Biochemist: The target is SixA, a bacterial phosphohistidine phosphatase: MRELYLLRHAKSSWDDPALADHDRPLSGRGERAAPLMGRYMAEQGLFPDHVLVSPARRTRRTWKLLASELGQGYSEAEFHDDIYNASADRLLTLLRQVPDDVARVLLVGHNPGLEDLASSLADEDSDADAAARMREKYPTAALACFEVQEQWSALDHGTACLTRFVVPRALEMDAE

The starting binder is a nanobody: EVQLVESGGGLVQAGGSLRLSCVASGIDFGMKAVAWYRQPPGNERDWVATIDPVETFYADSVKGRFTVSRDNAKNTLYLQMNSLEPEDTATYYCWDHEREIWGQGTLVTVSS

Co-folded model of the target and the binder:
Amino acid sequence: MRELYLLRHAKSSWDDPALADHDRPLSGRGERAAPLMGRYMAEQGLFPDHVLVSPARRTRRTWKLLASELGQGYSEAEFHDDIYNASADRLLTLLRQVPDDVARVLLVGHNPGLEDLASSLADEDSDADAAARMREKYPTAALACFEVQEQWSALDHGTACLTRFVVPRALEMDAE
Amino acid sequence: EVQLVESGGGLVQAGGSLRLSCVASGIDFGMKAVAWYRQPPGNERDWVATIDPVETFYADSVKGRFTVSRDNAKNTLYLQMNSLEPEDTATYYCWDHEREIWGQGTLVTVSS
């Protein structure tokens, strides 16, 4: 059984209009949401053994905060330029290159490619409520968890079962 | 309240050129990171190019043939497409990263 975790980066700041998009930092809300999602993953036993991260500042920072909560090092991730500005097809191509003996993959990326990929992967056996919420909105720091039945090289449209879709606001309400 | 409207699509012969426009309405200014995507008939949406305040980025399949630019005073994003090939046939969409909205799309058909 293989598992795929698709995490959208945490909320970034638009306060400095002169910054390159690649260099945008997380907002204060994003700085709080990323560790919250990391604690959720740790509590649920969702520990990736292969981590793919866009090199943008917001995705790198999201991973750093997440990794701390998972007890993992920042440098355990692979940083791929291909994830930045990636369409769903580009992300799928990258995932198909993961060695088939890898059990649990985390990808930290960007919309619209990430939400398009997640929607494309979800099969008819997916959790109906999770799939509906995911297709309605894939907010920053949202996590989609899939069970992958076949090899990574065979990953394609409708070949993964969406089991969870978790957003940081739902966890904030529970923590109150 | 922000809307993106693409225009400039049409039928063109292979080797030809087109210029697409994407006009933002409902704001005075704020297109900071914007992109072009395209959806070939029967296929998923593909990334084409992105522009932000500092630099531009292109998909390998269009690099050297397409140029993205913008006019911030007019809230308009442009895509200059040269040396068009039949594989460039698609509906072209603009995307605003901050507001996470799509335009309506403009169809480009490249005939051989």

Where does it sit?

Structural biologist: Numbering each chain sequentially, it covers the target's loop residues W14, P17 to D21, Y84 and N85, and reaches strand residue R8 and helical P112 and S120. Nothing here is measured in a lab: structures and outcomes alike are computed predictions.

Biochemist: Is predicted binding weaker or stronger with T to L at position 50?

Structural biologist: Neither, so the starting design remains the incumbent, our best so far. This CDR2 threonine hydrogen-bonds to target N85, whereas leucine only brushes D21, Y84 and N85. That bond appears dispensable.

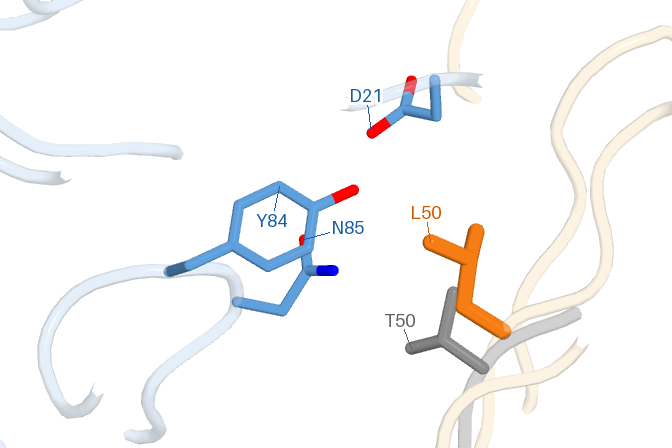
T to L at position 50, with the old side chain gray, the new one orange, and target D21, Y84 and N85 blue. In every panel, a dashed line is a polar contact in that particular model; the text goes by what most predictions agree on, which may be fewer bonds.

Biochemist: Tighter, looser or the same with D to R at position 52, E to I at 55, F to L at 57 and H to S at 97?

Structural biologist: Much looser, by prediction. In the incumbent, these positions meet target D21, A20, Y84 and W14. The mutant cannot be placed reliably, and no single change can yet be blamed.

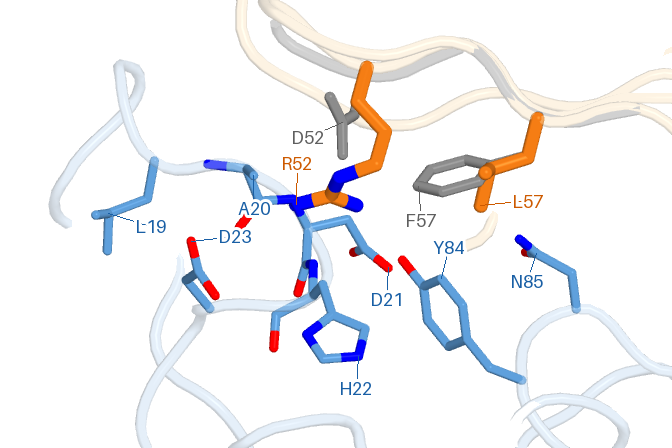
D to R at position 52 and F to L at 57, overlaid on the earlier pose near target D21 and Y84.

Biochemist: How does predicted affinity respond to K to L at position 32, D to P at 52, V to F at 54 and E to R at 55?

Structural biologist: It falls sharply. The original residues line the target loop from W14 to D21. Proline may distort CDR2 and phenylalanine may crowd it, but the new contacts are uncertain.

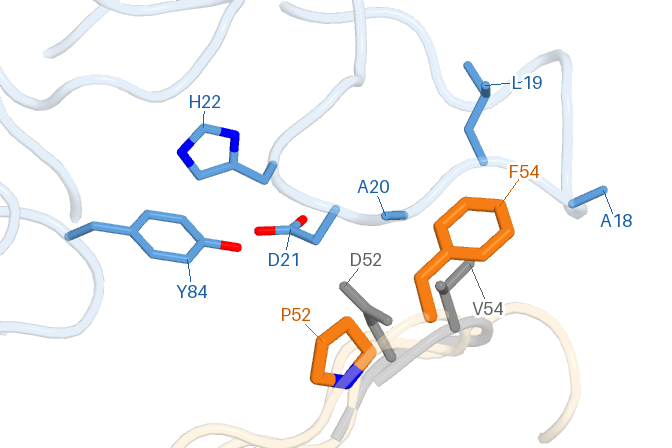
V to F at position 54 and D to P at 52, overlaid on the earlier pose near target A20 and D21.

Biochemist: Weaker or stronger with T to Y at position 50?

Structural biologist: Far weaker in the prediction, with no dependable placement. Since leucine is tolerated, the space beside target N85 probably cannot take a large aromatic ring.

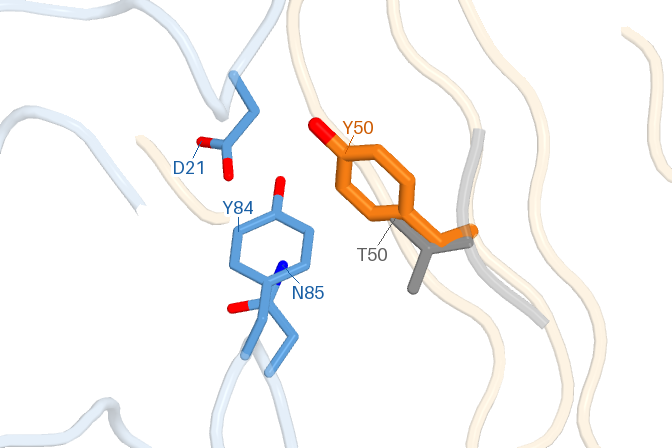
T to Y at position 50, with target D21, Y84 and N85.

Biochemist: Your verdict on D to R at position 52 alone?

Structural biologist: Much looser predicted binding, and no settled pose. The aspartate rests against target A20 and D21 and hydrogen-bonds to the D21 backbone. A long, positive arginine presumably cannot reproduce that close fit, even beside an acidic residue.

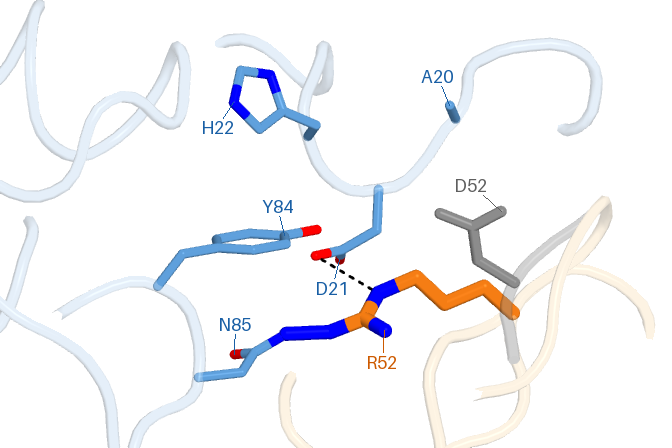
D to R at position 52, with target A20, D21 and H22.

Biochemist: Describe predicted affinity after E to D at position 100.

Structural biologist: It drops steeply. This CDR3 glutamate forms a salt bridge with target R8. Aspartate keeps the charge but is one carbon shorter, so reach may matter, although the mutant's geometry is unresolved.

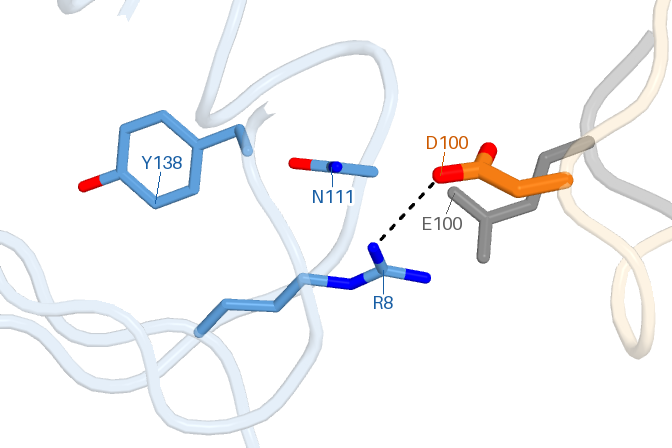
E to D at position 100, with target R8, N111 and Y138.

Biochemist: Weaker or stronger with T to S at position 50, D to N at 52, P to V at 53 and E to Q at 98?

Structural biologist: Predicted to be far weaker, with no trustworthy pose. Several changes look mild, but together they alter residues facing target N85, D21, P17 to L19, and W14. Their effects cannot be separated.

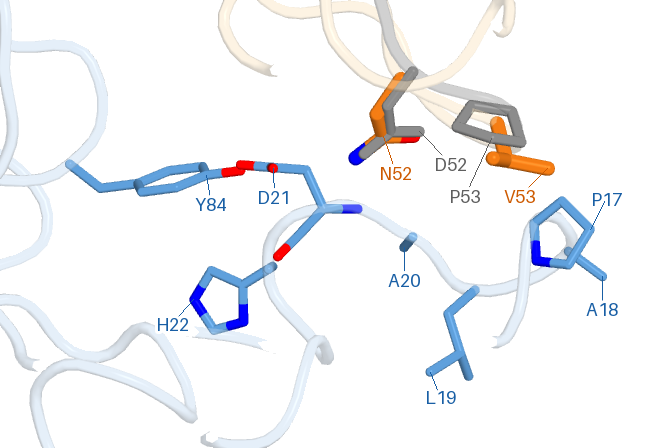
D to N at position 52 and P to V at 53, overlaid on the earlier pose near target P17 to H22.

Biochemist: Tighter, looser or the same with F to L at position 57 alone?

Structural biologist: Much tighter, as modelled, and this mutant becomes the incumbent. Both side chains lie against target Y84. Binder D46 gains a hydrogen bond to target S87, and binder P53 now rests on target A18, so the smaller leucine may let the nanobody seat better. The earlier loss involving this change probably comes from its companions.

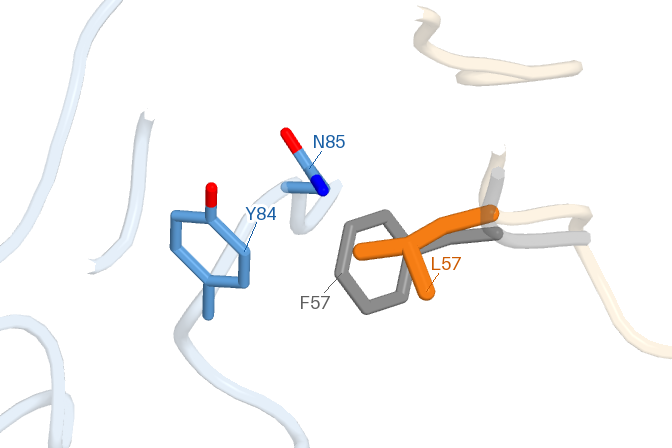
F to L at position 57, with target Y84 and N85.

Biochemist: What does A to P at position 33 do to predicted affinity?

Structural biologist: It falls a long way. Either CDR1 residue contacts target W14 and D21, but binder D46 loses its bond to target S87. Proline may shift the seating; the local contacts do not explain the loss.

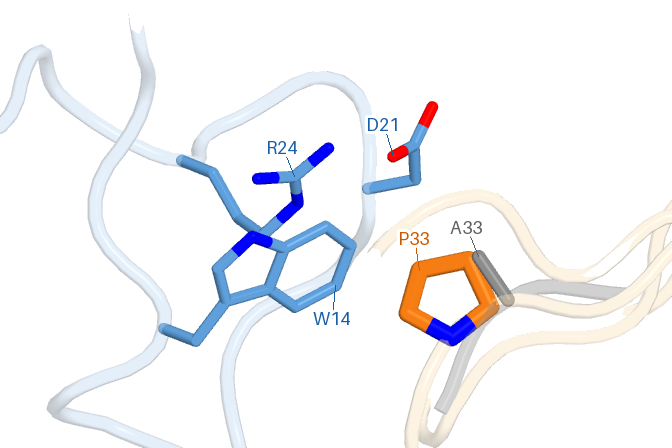
A to P at position 33, with target W14, D21 and R24.

Biochemist: Weaker or stronger with A to P at position 33, L to Y at 57 and E to K at 98?

Structural biologist: Much weaker, by prediction, and the placement is unreliable. The proline is already costly alone. Putting an aromatic ring back beside target Y84 may add to that, while the charge reversal near W14 cannot be judged separately.

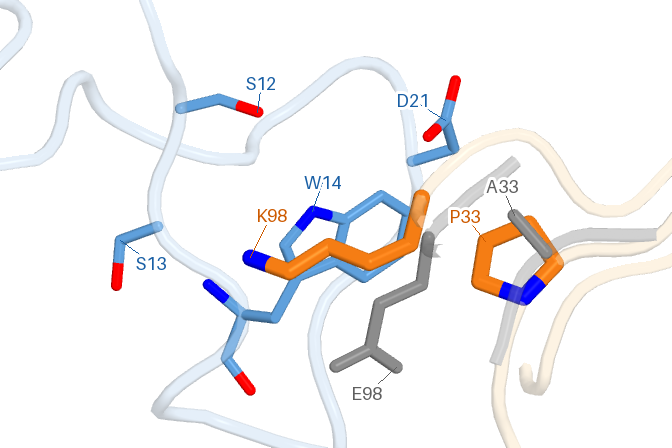
A to P at position 33 and E to K at 98, overlaid on the earlier pose near target W14 and D21.

Biochemist: Your verdict on A to P at position 33, H to M at 97 and E to K at 98?

Structural biologist: Tighter in the prediction, and all three join L57 in the incumbent. Histidine contacts target W14, while methionine reaches both W14 and D21. Positions 33 and 98 keep their partners, and binder P53 adds target L19, although the bond to target S87 goes. Flexible methionine may fill the space in a way that accommodates proline, but no mutant isolates it.

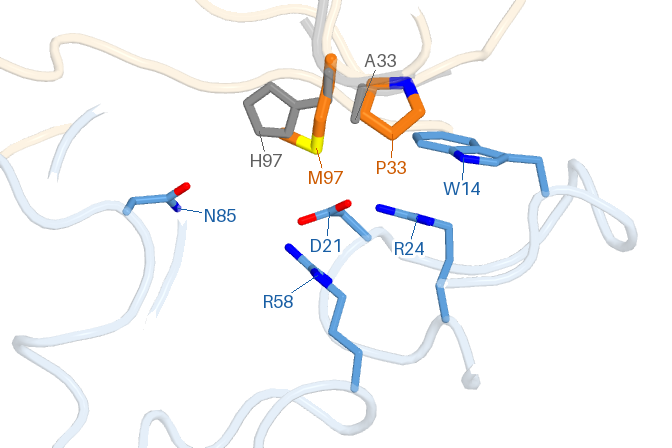
H to M at position 97 and A to P at 33, with target W14 and D21.

Biochemist: Describe predicted affinity with P to V at position 33, P to I at 53, E to T at 55 and K to V at 98.

Structural biologist: It falls heavily. The valines preserve contact with target W14, but isoleucine only grazes A18 and L19, where proline sits snugly, and position 55 loses its light touch on A20. A poorer CDR2 fit may contribute.

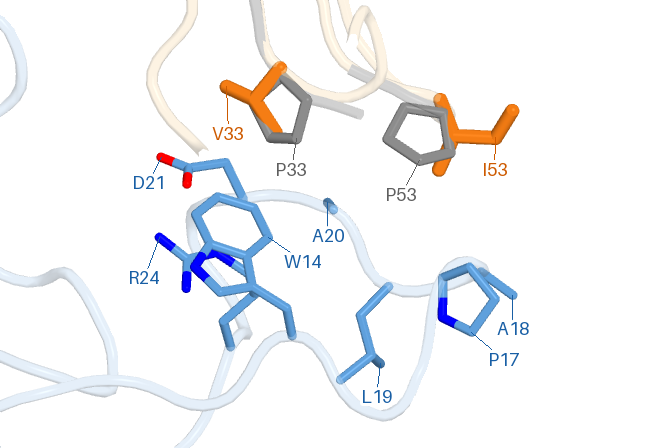
P to I at position 53 and P to V at 33, with target W14, A18 and L19.

Biochemist: Weaker or stronger with P to I at position 33, D to N at 52, L to K at 57 and M to Y at 97?

Structural biologist: Far weaker, as computed, with no credible pose. Larger residues may crowd target W14 and D21, while the hydrogen-bonding aspartate is replaced and a charge arrives near target Y84. Any of these could matter.

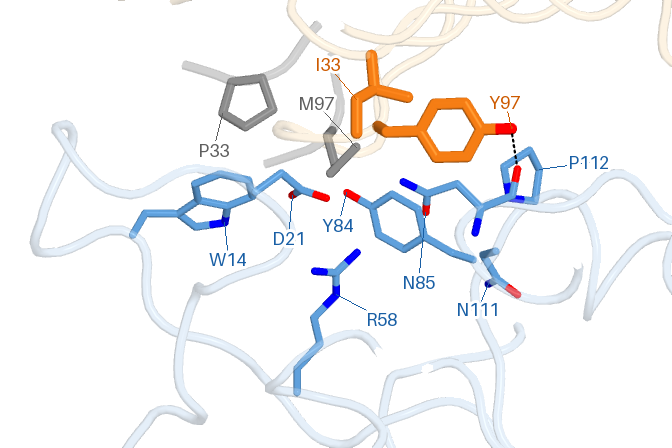
M to Y at position 97 and P to I at 33, with target W14 and D21.

Biochemist: Tighter, looser or the same with P to A at position 33, L to N at 57, M to D at 97 and K to E at 98?

Structural biologist: Much looser, by prediction. Two changes restore starting residues, which casts suspicion on binder N57 and D97. The first slips away from target Y84, and the second gives up W14 and D21. Despite new contacts, including a backbone hydrogen bond from binder E98 to target K11, small polar residues seem poor substitutes here.

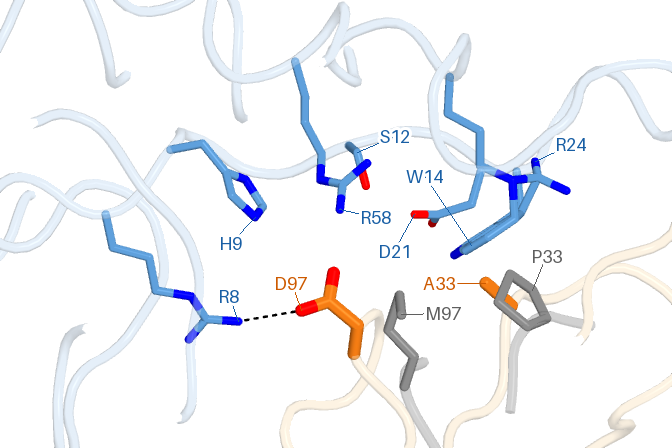
M to D at position 97 and P to A at 33, with target R8, S12, W14 and D21.

Biochemist: How does predicted affinity respond to P to F at position 33, P to I at 53 and V to I at 54?

Structural biologist: It drops sharply. All three positions still touch the target loop, but binder position 53 loses its packing against L19, and binder M97 loses target W14. The extra bulk may wedge the surfaces apart.

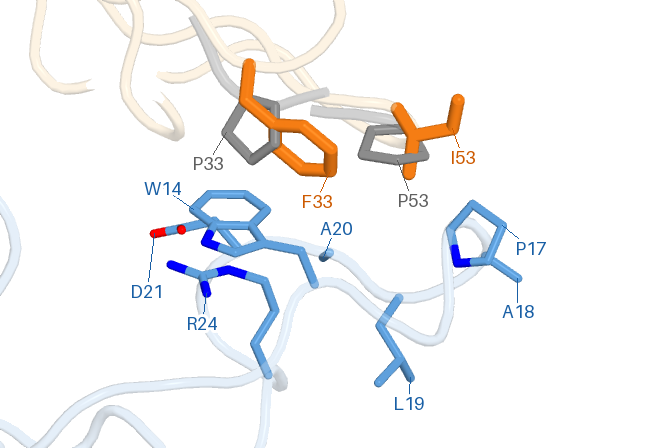
P to F at position 33 and P to I at 53, with target W14, A18 and D21.

Biochemist: Weaker or stronger with T to A at position 50, D to G at 52, P to I at 53 and E to Q at 100?

Structural biologist: Predicted to be much weaker, with its position uncertain. The mutant lacks both the side chain that bonds to the target's D21 backbone and the charge that pairs with target R8. Either loss is plausibly costly.

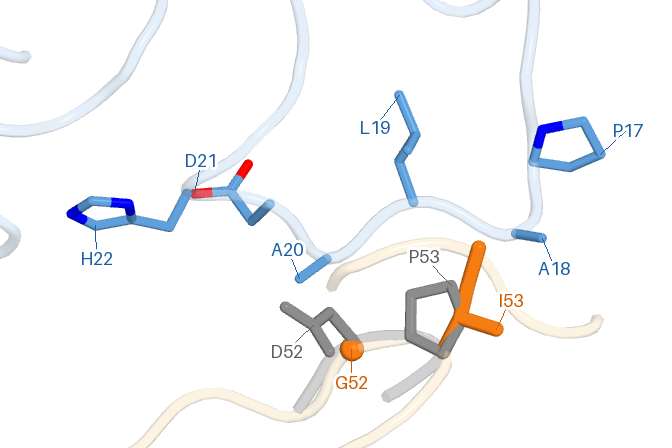
P to I at position 53 and D to G at 52, overlaid on the earlier pose near target P17 to H22.

Biochemist: Your verdict on V to A at position 54?

Structural biologist: Far looser, as modelled. Alanine still meets target A20, but neighbouring binder P53 no longer nestles against target L19. Valine's branched side chain may support that stretch of CDR2.

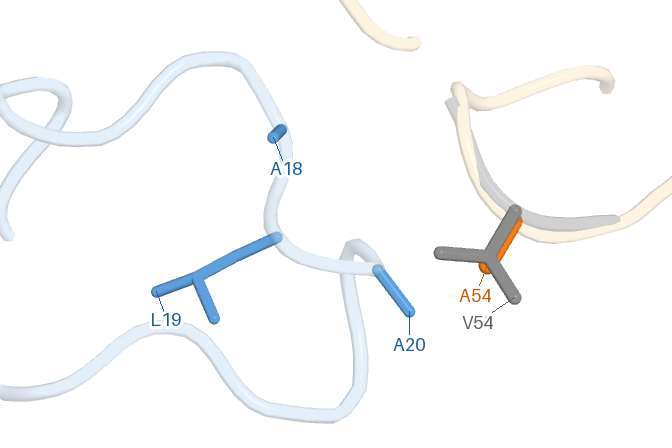
V to A at position 54, with target A18, L19 and A20.

Biochemist: Describe predicted affinity with D to T at position 28, F to L at 29, E to Q at 55 and R to D at 99.

Structural biologist: It rises, making this mutant the incumbent. Position 55 skims target A20 before and after, and the others have no consistent target partner. The contacts do not explain the gain.

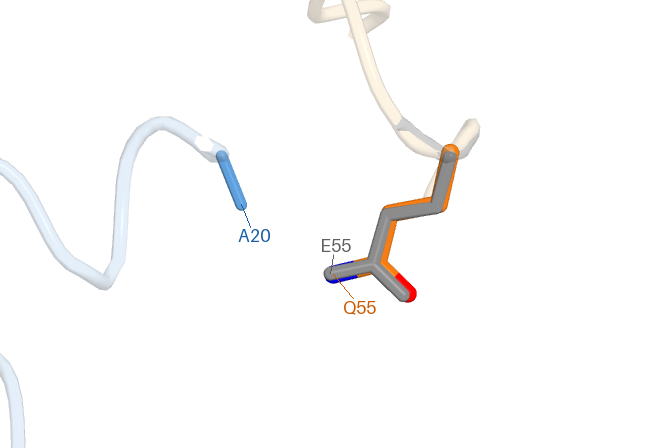
E to Q at position 55, with target A20.

Biochemist: Which design is best overall?

Structural biologist: That one, with a confidently modelled interface and far better predicted binding than the start. It carries T28, L29, P33, Q55, L57, M97, K98 and D99: EVQLVESGGGLVQAGGSLRLSCVASGITLGMKPVAWYRQPPGNERDWVATIDPVQTLYADSVKGRFTVSRDNAKNTLYLQMNSLEPEDTATYYCWDMKDEIWGQGTLVTVSS

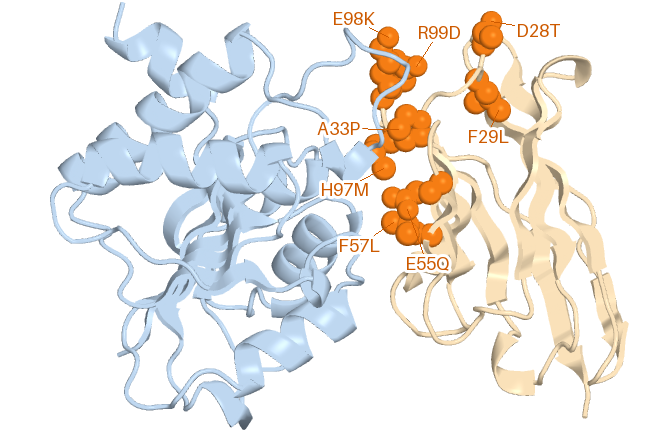
The whole final complex, with the target pale blue, the binder pale orange, and side chains that differ from the start as orange spheres.

Biochemist: So what does this target want from a binder?

Structural biologist: The predictions favor a close fit along the target's loop from W14 to D21. Binder D52 bonds to its backbone, P53 and V54 supply compact nonpolar surfaces, and P33, M97 and K98, favored as a set, gather around target W14. They also favor glutamate at binder position 100 to reach target R8, and leucine over phenylalanine at binder position 57.

The framework adds contacts that no mutant tests directly. Binder Y37 and W102 join CDR3's W95 around target P112, binder W47 meets target N85, binder E44 hydrogen-bonds to target S120, and binder R45 forms salt bridges with target E115 and D116.

In the binder, the predictions argue against tyrosine at 50, arginine at 52, shorter side chains at 54 or 100, and proline at 33 on its own.